# Fitting a minibinder to a CBS domain protein

Our target is a CBS domain-containing protein from Nesterenkonia, or possibly one domain of that protein.

Here is its sequence: MTRDDALPTKLRELIHPVGHRISHTHGLESAARMLSETGADYIVITNMSDRAVGVVTDRDLDNLKESDPERWSFRRCASAVKTQPRLTVDDTVEDVLKVFDQQEVRPLLVHEGREVAGILRPTEVFQWCAEHRPSALDHLARHVAQ

And here is our starting design, an 80-residue minibinder: LPPEARGLSPAGQRRYLRDYRRRLFKLLRLYPYKVSREQVRRMAEIAVRKGLDESEVLRRSIAADKAGLTIEEFIEALAA

Predicted structure:
């Protein structure tokens, strides 16, 4: 019986191509409509150079609707861009678990060099934890649920 | 009922269930299921009755998704 000495799982193995995109200059109402019409979990926000700079989710929109019900729909997608640590395709799931322990659990942009290589969804991290690190799954679930 | 809900008044148990629904909704909307608040309400009622915490519901939903169940099939399986 051989012990598994597998290397840490790299984000390259888990990321997906960037999905639906919206310019940072468009209104959040347009992002909300796109999420509703496509059924997507997130939309990638792009800048004037068509580079990905952030994401917007249904949860982001729900929070804004609650905090700013009169104006949320007129706010631009740029206002929804959140700071995230720079992640690369060579980072590990363990690195992401540290990010999630310190910040909101949400879709994250992952880079290769100066380009965005893809997006890491919480879905893939939860599946990885369920398969490889059940105690980390329990920790993440409690963190998110609070 | 899970241990933290045992001995609560009826009003306390209703608050516990409301809080459970809120927590479960936050958790499940990050996973690939497109859950409605009504589906979460039904899952939370089942889970509280069976003494399952939110992470156990998540673990079962991951397994159900891998098995190809729809959200309604998962809710039925959770109730069984």
């Amino acid at each position: 019986m051989t012990r598994d000495d597998a290397l840490p799982t790299k984000l390259r193995e888990l990321i997906h191509p960037v999905g639906h995109r919206i310019s940072h200059t468009h209104g959040l109402e347009s992002a909300a409509r796109m999420l509703s019409e496509t059924g997507a979990d997130y939309i990638v926000i792009t800048n004037m150079s068509d580079r990905a700079v952030g994401v917007v989710t249904d949860r982001d929109l729900d929070n804004l609707k609650e905090s700013d019900p009169e104006r949320w729909s007129f706010r631009r997608c740029a206002s929804a861009v959140k700071t995230q640590p720079r992640l690369t395709v060579d980072d590990t799931v363990e690195d992401v678990l540290k990010v999630f322990d310190q910040q909101e659990v949400r879709p994250l942009l992952v880079h290769e060099g100066r380009e965005v290589a893809g997006i890491l969804r919480p879905t893939e991290v939860f599946q990885w934890c369920a398969e490889h690190r059940p105690s980390a799954l329990d920790h993440l679930a409690r963190h998110v649920a609070q | 009922l899970p241990p933290e809900a045992r001995g609560l008044s009826p009003a306390g148990q209703r608050r516990y269930l409301r809080d459970y629904r809120r927590r479960l909704f936050k958790l499940l909307r990050l996973y690939p299921y497109k859950v409605s608040r009504e589906q979460v309400r039904r899952m939370a009622e089942i889970a509280v009755r069976k003494g399952l915490d939110e992470s156990e519901v998540l673990r079962r939903s991951i397994a159900a998704d891998k098995a190809g169940l729809t959200i309604e099939e998962f809710i039925e399986a959770l109730a069984a």

The site on the target is mostly helical. It includes nonpolar residues such as Val105, Pro122, Phe126, Leu137, Ala141, Val144 and Ala145, along with charged ones such as Asp58, Arg59, Asp62 and Asp138. The binder meets it with helix 1, the loop that follows, and helix 3.

Every structure and binding effect I describe is computed, so however plausible, none has been measured. In each round, a script makes one or two swaps in the working design, meaning the best so far, and we compare the variant with it.

## The binder's first helix and adjoining loop

Round one puts phenylalanine in place of the binder's Tyr31. The predicted affinity, set against the working design, comes out about even. Tyrosine packs against the target's Thr123, Phe126 and Gln127 and hydrogen-bonds to Gln127. Phenylalanine, lacking the hydroxyl, keeps only Thr123. Meanwhile the binder's Asp65 picks up a hydrogen bond to Gln127, which may compensate. We keep the starting design.

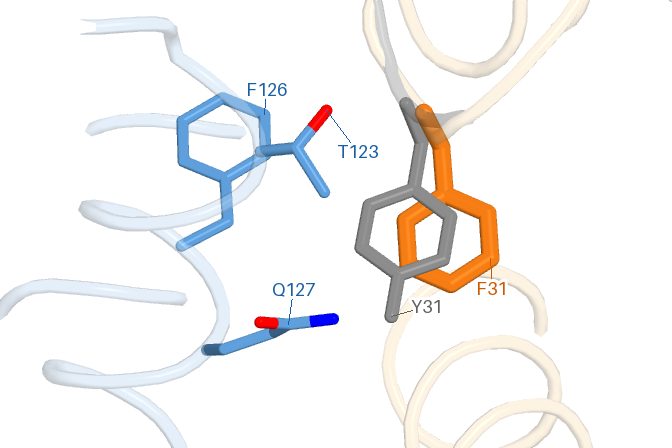
Phenylalanine (new, orange) in place of the binder's Tyr31 (old, gray), with the target's Thr123, Phe126 and Gln127 in blue. Throughout, dashed lines are the polar contacts of just the one model drawn; only those that persist from model to model count as bonds in the text.

Round two puts methionine in place of the binder's Arg23 and asparagine in place of Tyr31. Bearing these swaps, the binder is predicted to bind less strongly. Methionine rests on the target's Ala145, as arginine does. Asparagine, though, only grazes the target's Asp41 and Thr123, giving up the ring's broad contact, while the binder's Ile62 now reaches Gln127. Losing the ring is a plausible cause, but we cannot separate the two swaps, and neither is kept.

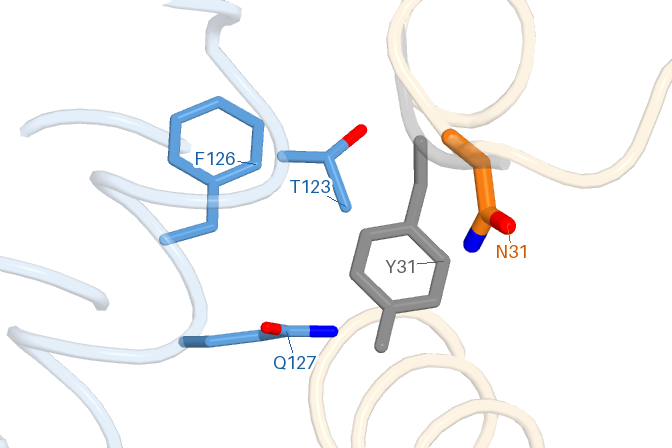
Asparagine in place of the binder's Tyr31, with the target's Thr123, Phe126 and Gln127.

In round three we have glutamine in place of the binder's Arg29. This variant is modelled as a roughly equivalent binder. The arginine lies against the target's Asp58 and Arg59 and forms a salt bridge with its Asp62. Glutamine loses Asp58, stays on Arg59 and offers Asp62 a hydrogen bond. I infer that a neutral polar partner can serve here about as well as a charged one. The working design stays the same.

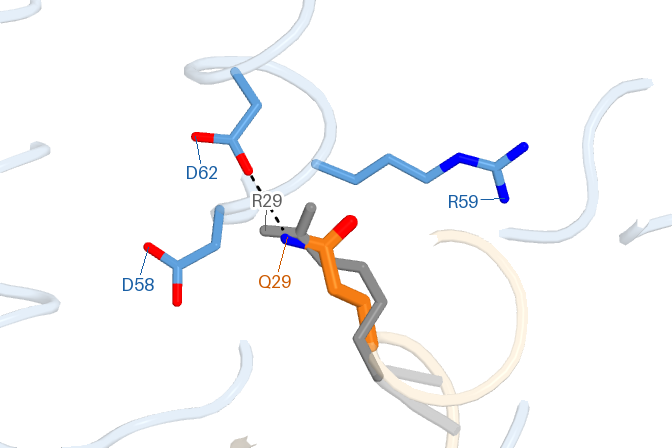
Glutamine in place of the binder's Arg29, with the target's Asp58, Arg59 and Asp62.

Round four: if you put methionine in place of the binder's Leu27, predicted binding goes down. Leucine sits on the target's Ala141 and Val144, whereas methionine keeps Ala141 and trades Val144 for Ala145. Both side chains are hydrophobic, so the difference may be shape, with a compact, branched leucine fitting better than a long, flexible chain. Leucine stays.

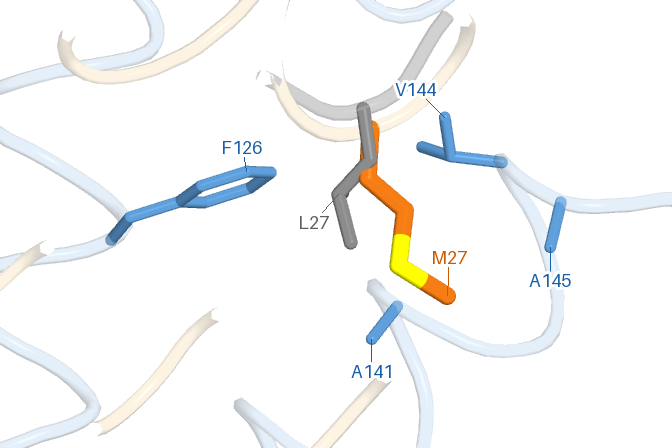
Methionine in place of the binder's Leu27, with the target's Phe126, Ala141, Val144 and Ala145.

Round five puts leucine in place of both Arg23 and Arg29 of the binder. As far as predicted binding goes, the pair is highly detrimental. The variant has no reliable placement on the target, so we have no new contacts to read. We do know that leucine cannot reproduce Arg29's polar link to the target's Asp62, and that it shortens the side chain facing Ala145. Either could matter, and both are dropped.

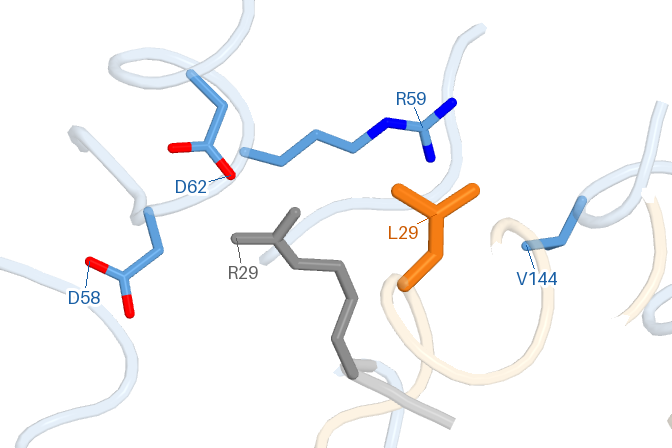
Leucine in place of the binder's Arg29, laid onto the earlier design's pose, with the target's Asp58, Arg59, Asp62 and Val144.

## The binder's third helix

Round six puts histidine in place of the binder's Arg29 and tyrosine in place of its Arg59. The computed affinity comes out behind that of the working design. Originally, the binder's Arg59 packs on the target's Leu137 and pairs with Asp138, while Arg29 pairs with Asp62. Rings may be awkward substitutes for these flexible, charged chains, but the variant's position is too uncertain to say. We keep neither swap.

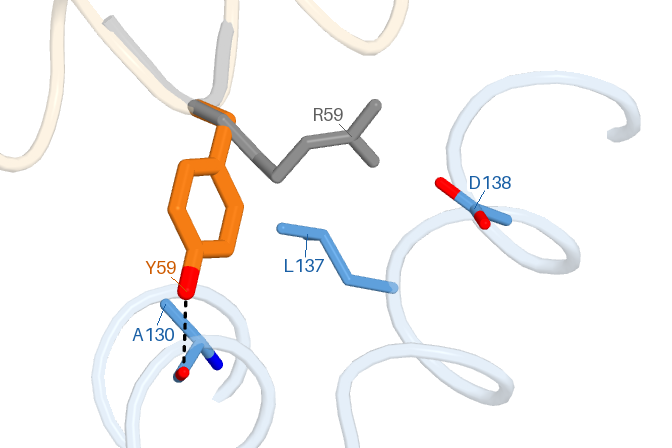
Tyrosine in place of the binder's Arg59, with the target's Ala130, Leu137 and Asp138.

Round seven has histidine in place of the binder's Ser55. With this swap, the binder is expected to bind much less strongly. Serine sits against the target's Asp138, and with histidine no dependable arrangement emerges. My inference is that the helix passes close to the target here, leaving too little room for a ring. Serine stays.

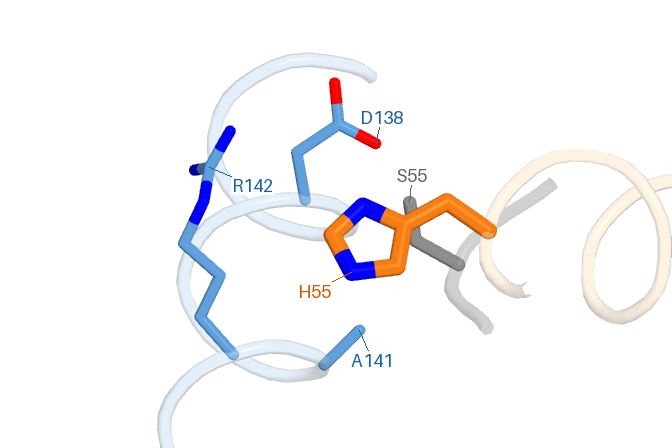
Histidine in place of the binder's Ser55, with the target's Asp138, Ala141 and Arg142.

Round eight puts glutamine in place of the binder's Arg59. The variant is predicted to bind about as well as the working design. Glutamine keeps the packing on the target's Leu137 but loses the salt bridge to Asp138. Elsewhere, the binder's Asp53 gains a salt bridge with the target's Arg142, while coming near the like charge of Asp138. So the original bridge looks dispensable, or at least replaceable. The swap is not carried forward.

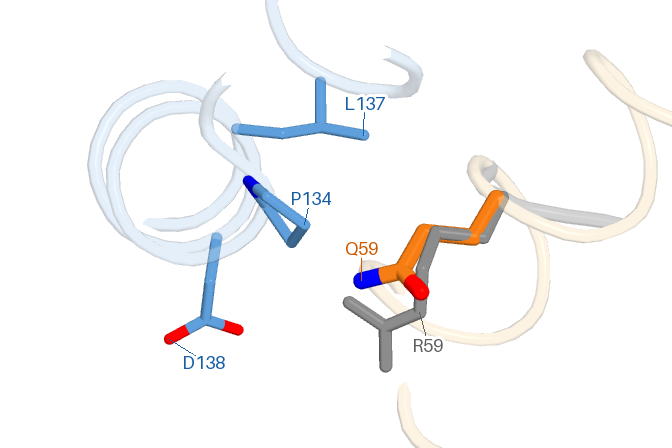
Glutamine in place of the binder's Arg59, with the target's Pro134, Leu137 and Asp138.

For round nine, if you put lysine in place of the binder's Leu27 and phenylalanine in place of its Arg59, predicted binding goes down sharply. No trustworthy complex is modelled. Lysine would bring a charge to the target's nonpolar Ala141 and Val144, and phenylalanine a rigid ring to Leu137. Burying a charge is generally costly, but this pair cannot tell us which swap is responsible. Both are set aside.

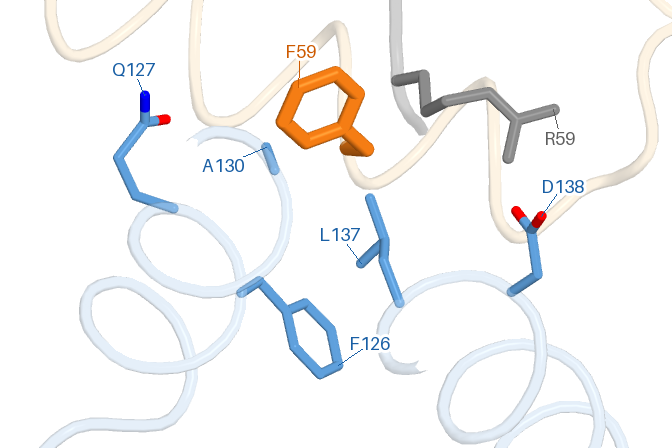
Phenylalanine in place of the binder's Arg59, with the target's Phe126, Gln127, Ala130, Leu137 and Asp138.

## Around the target's Phe126, and the binder's loops

Round ten puts asparagine in place of the binder's Leu30 and valine in place of its Ile62. For predicted binding, this is very damaging. Leu30 nestles among the target's Val105, Pro122, Phe126 and Val144, and Ile62 covers Phe126, Ala130 and Leu137. The variant cannot be placed with confidence, but making one side chain polar and shortening the other probably weakens this hydrophobic packing. The working design is unchanged.

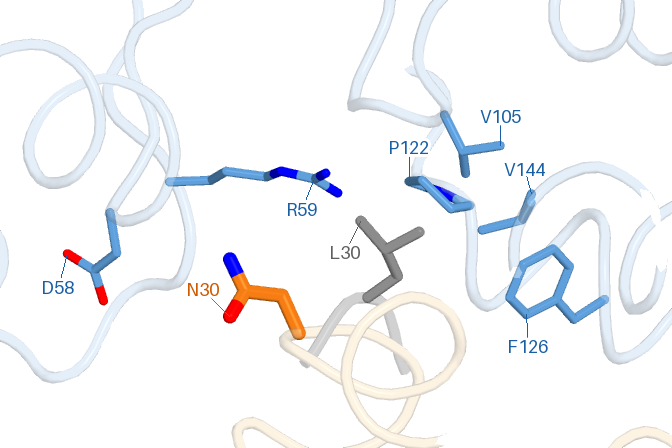
Asparagine in place of the binder's Leu30, with the target's Val105, Pro122, Phe126 and Val144 among the residues drawn.

Round eleven has asparagine in place of the binder's Leu27 and tyrosine in place of Leu30. The modelled affinity comes out far behind. Both leucines normally touch the target's Val144, and without them the binding geometry is unresolved. An amide may be too polar for position 27, or tyrosine too bulky for position 30, or both. We retain the leucines.

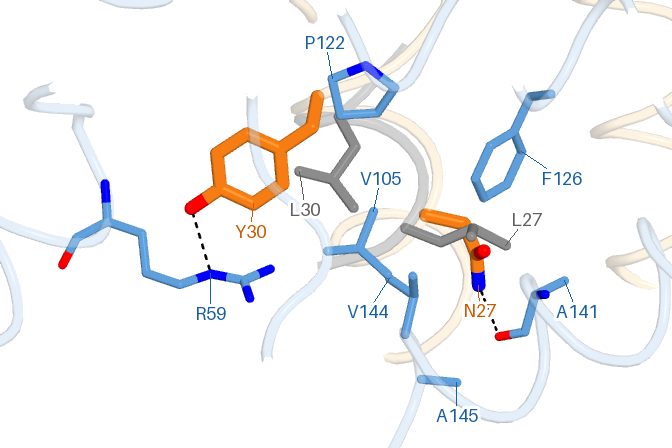
Tyrosine in place of the binder's Leu30 and asparagine in place of Leu27, with target residues including Val105, Pro122, Phe126, Ala141 and Val144.

Round twelve puts proline in place of the binder's Tyr33 and serine in place of its Asp53. Bearing these swaps, the binder is predicted to bind more strongly. Neither loop position touches the target steadily, before or after. The binder even loses Leu30's backbone hydrogen bond to the target's Thr123, and Lys34's packing on Gly39, so contacts do not explain the gain. Proline might stiffen its loop, or serine might remove a negative charge near the target's Asp138, but those are guesses. Both swaps enter the working design.

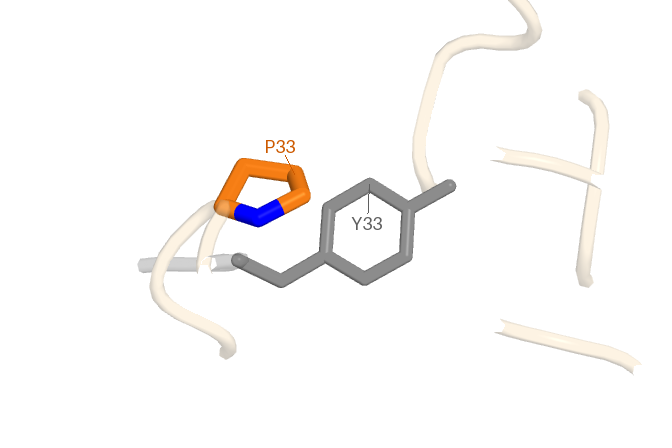
Proline in place of the binder's Tyr33, with no target residue near enough to be drawn.

Round thirteen puts phenylalanine in place of the binder's Leu27. Against the new working design, this variant is computed to be a much weaker binder. The ring keeps the target's Ala141 and Val144 and adds Phe126. The binder's Lys26 gains Val144, while its Arg59 comes off Leu137. Notice that touching more need not mean fitting better: the larger ring may disturb how the helices sit. As with methionine, being hydrophobic seems insufficient, and leucine stays.

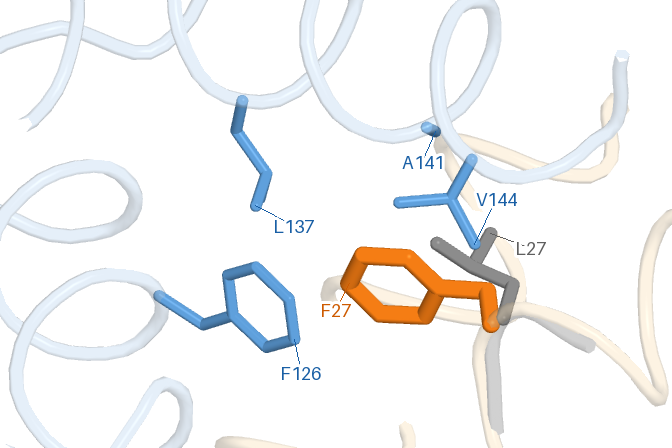
Phenylalanine in place of the binder's Leu27, with the target's Phe126, Leu137, Ala141 and Val144.

## Across both of the binder's contact helices

In round fourteen, if you put phenylalanine in place of the binder's Tyr31 and valine in place of its Leu58, predicted binding goes up. Phe31 gives up the target's Gln127, keeps Thr123 and Phe126, and gains Pro122. Val58 holds Phe126 but lets go of Leu137. Around them, the binder's Leu27 reaches Ala145, Lys34 regains Gly39, Pro32 shifts from Thr123 to Asp41, and Ile62 leaves Ala130.

Perhaps the smaller valine lets the interface resettle. Phenylalanine alone made little difference in round one, but that was on a different background, and valine is never tested alone. We credit the pair and carry both forward.

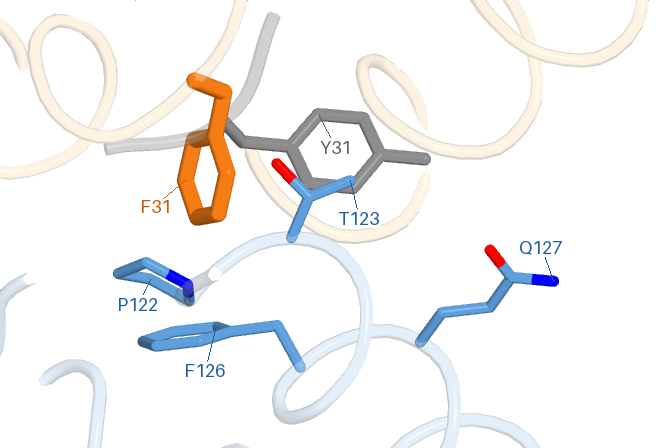
Phenylalanine in place of the binder's Tyr31, with the target's Pro122, Thr123, Phe126 and Gln127.

Round fifteen puts leucine in place of the binder's Arg23, this time by itself. As far as predicted binding goes, it is strongly detrimental. Leucine still touches the target's Ala145, but its binder neighbors lose their hold: Lys26 on the backbone of Gln146, Leu27 on Ala145, and Leu30 on Val144. Arginine's length or charge may help seat this whole stretch of helix. This swap could also account for round five, and might mean that methionine contributed in round two. Arginine stays.

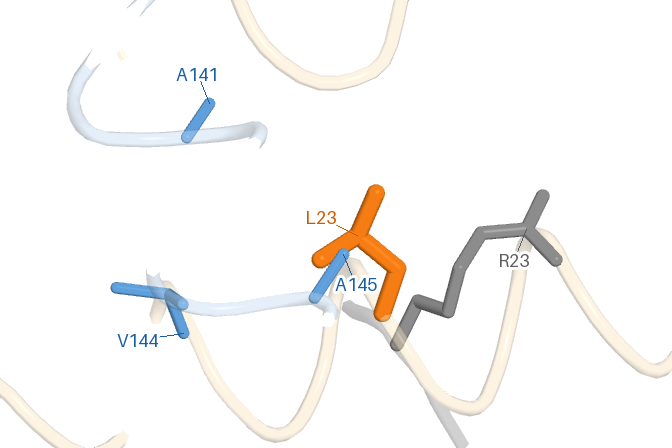
Leucine in place of the binder's Arg23, with the target's Ala141, Val144 and Ala145.

Round sixteen puts leucine in place of the binder's Arg59. The predicted affinity comes out ahead of the working design's. By this point the arginine packs on the target's Leu137 without a salt bridge, and leucine covers both Leu137 and Ala130. The binder's Lys66 trades a salt bridge with Glu131 for a hydrogen bond to Gln127, and Ile62 leaves Phe126. A medium-sized aliphatic side chain seems to suit this nonpolar patch, where glutamine made little difference and aromatic rings appeared only in pairs predicted to bind more weakly. We keep the leucine.

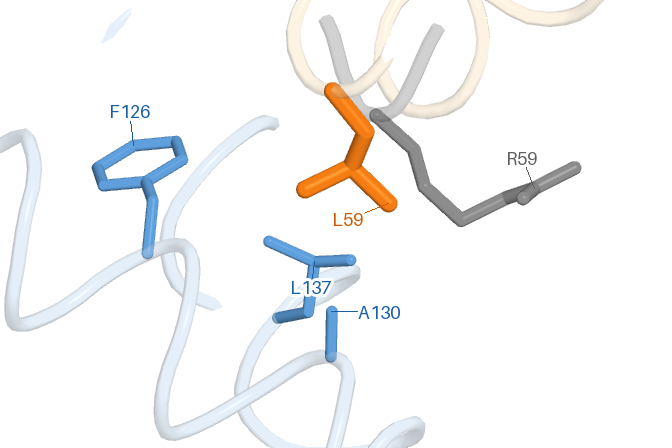
Leucine in place of the binder's Arg59, with the target's Phe126, Ala130 and Leu137.

## The interface as a whole

That gives us the best design of the run, carrying Phe31, Pro33, Ser53, Val58 and Leu59. It is predicted to bind far better than the start, and its interface is modelled with confidence.

Here is its sequence: LPPEARGLSPAGQRRYLRDYRRRLFKLLRLFPPKVSREQVRRMAEIAVRKGLSESEVVLRSIAADKAGLTIEEFIEALAA

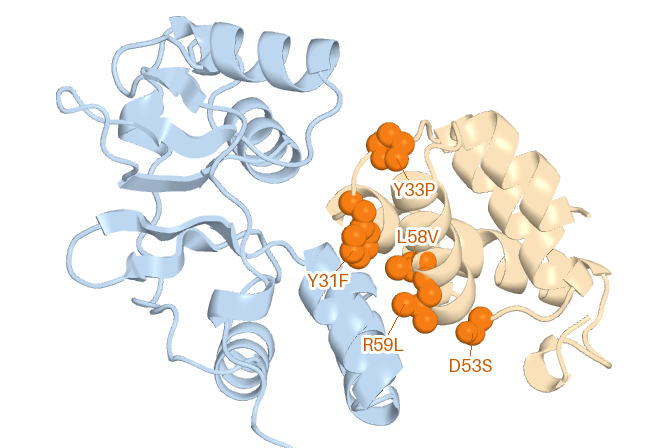
The whole final complex, with the target pale blue, the binder pale orange, and side chains that differ from the start as orange spheres.

So what does this target want? The predictions favor a closely fitted hydrophobic center around its Phe126. The binder supplies leucines at 27 and 30, which also cover the target's Val144, and a ring at 31 against Pro122 and Thr123. On helix 3, they favor valine at 58, as tested together with Phe31, and leucine at 59 over the target's Ala130 and Leu137, with a small serine at 55.

At the rim, the predictions favor keeping the binder's Arg23 beside the target's Ala145, and a polar partner for the target's Asp62 at position 29, either arginine or glutamine. Binder lysines complete the modelled edge, though none is varied here: Lys26 meets the backbone of Gln146, Lys34 meets Asp58, and Lys66 meets Glu124 and Gln127. Proline at 33 and serine at 53 are favored as a pair, without steady target contact.

The predictions argue most clearly against leucine at binder position 23, methionine or phenylalanine at 27, and histidine at 55. With less certainty, since the evidence comes from paired swaps, they also discourage polar side chains at 27, 30 and 31, and aromatic rings at 30 and 59.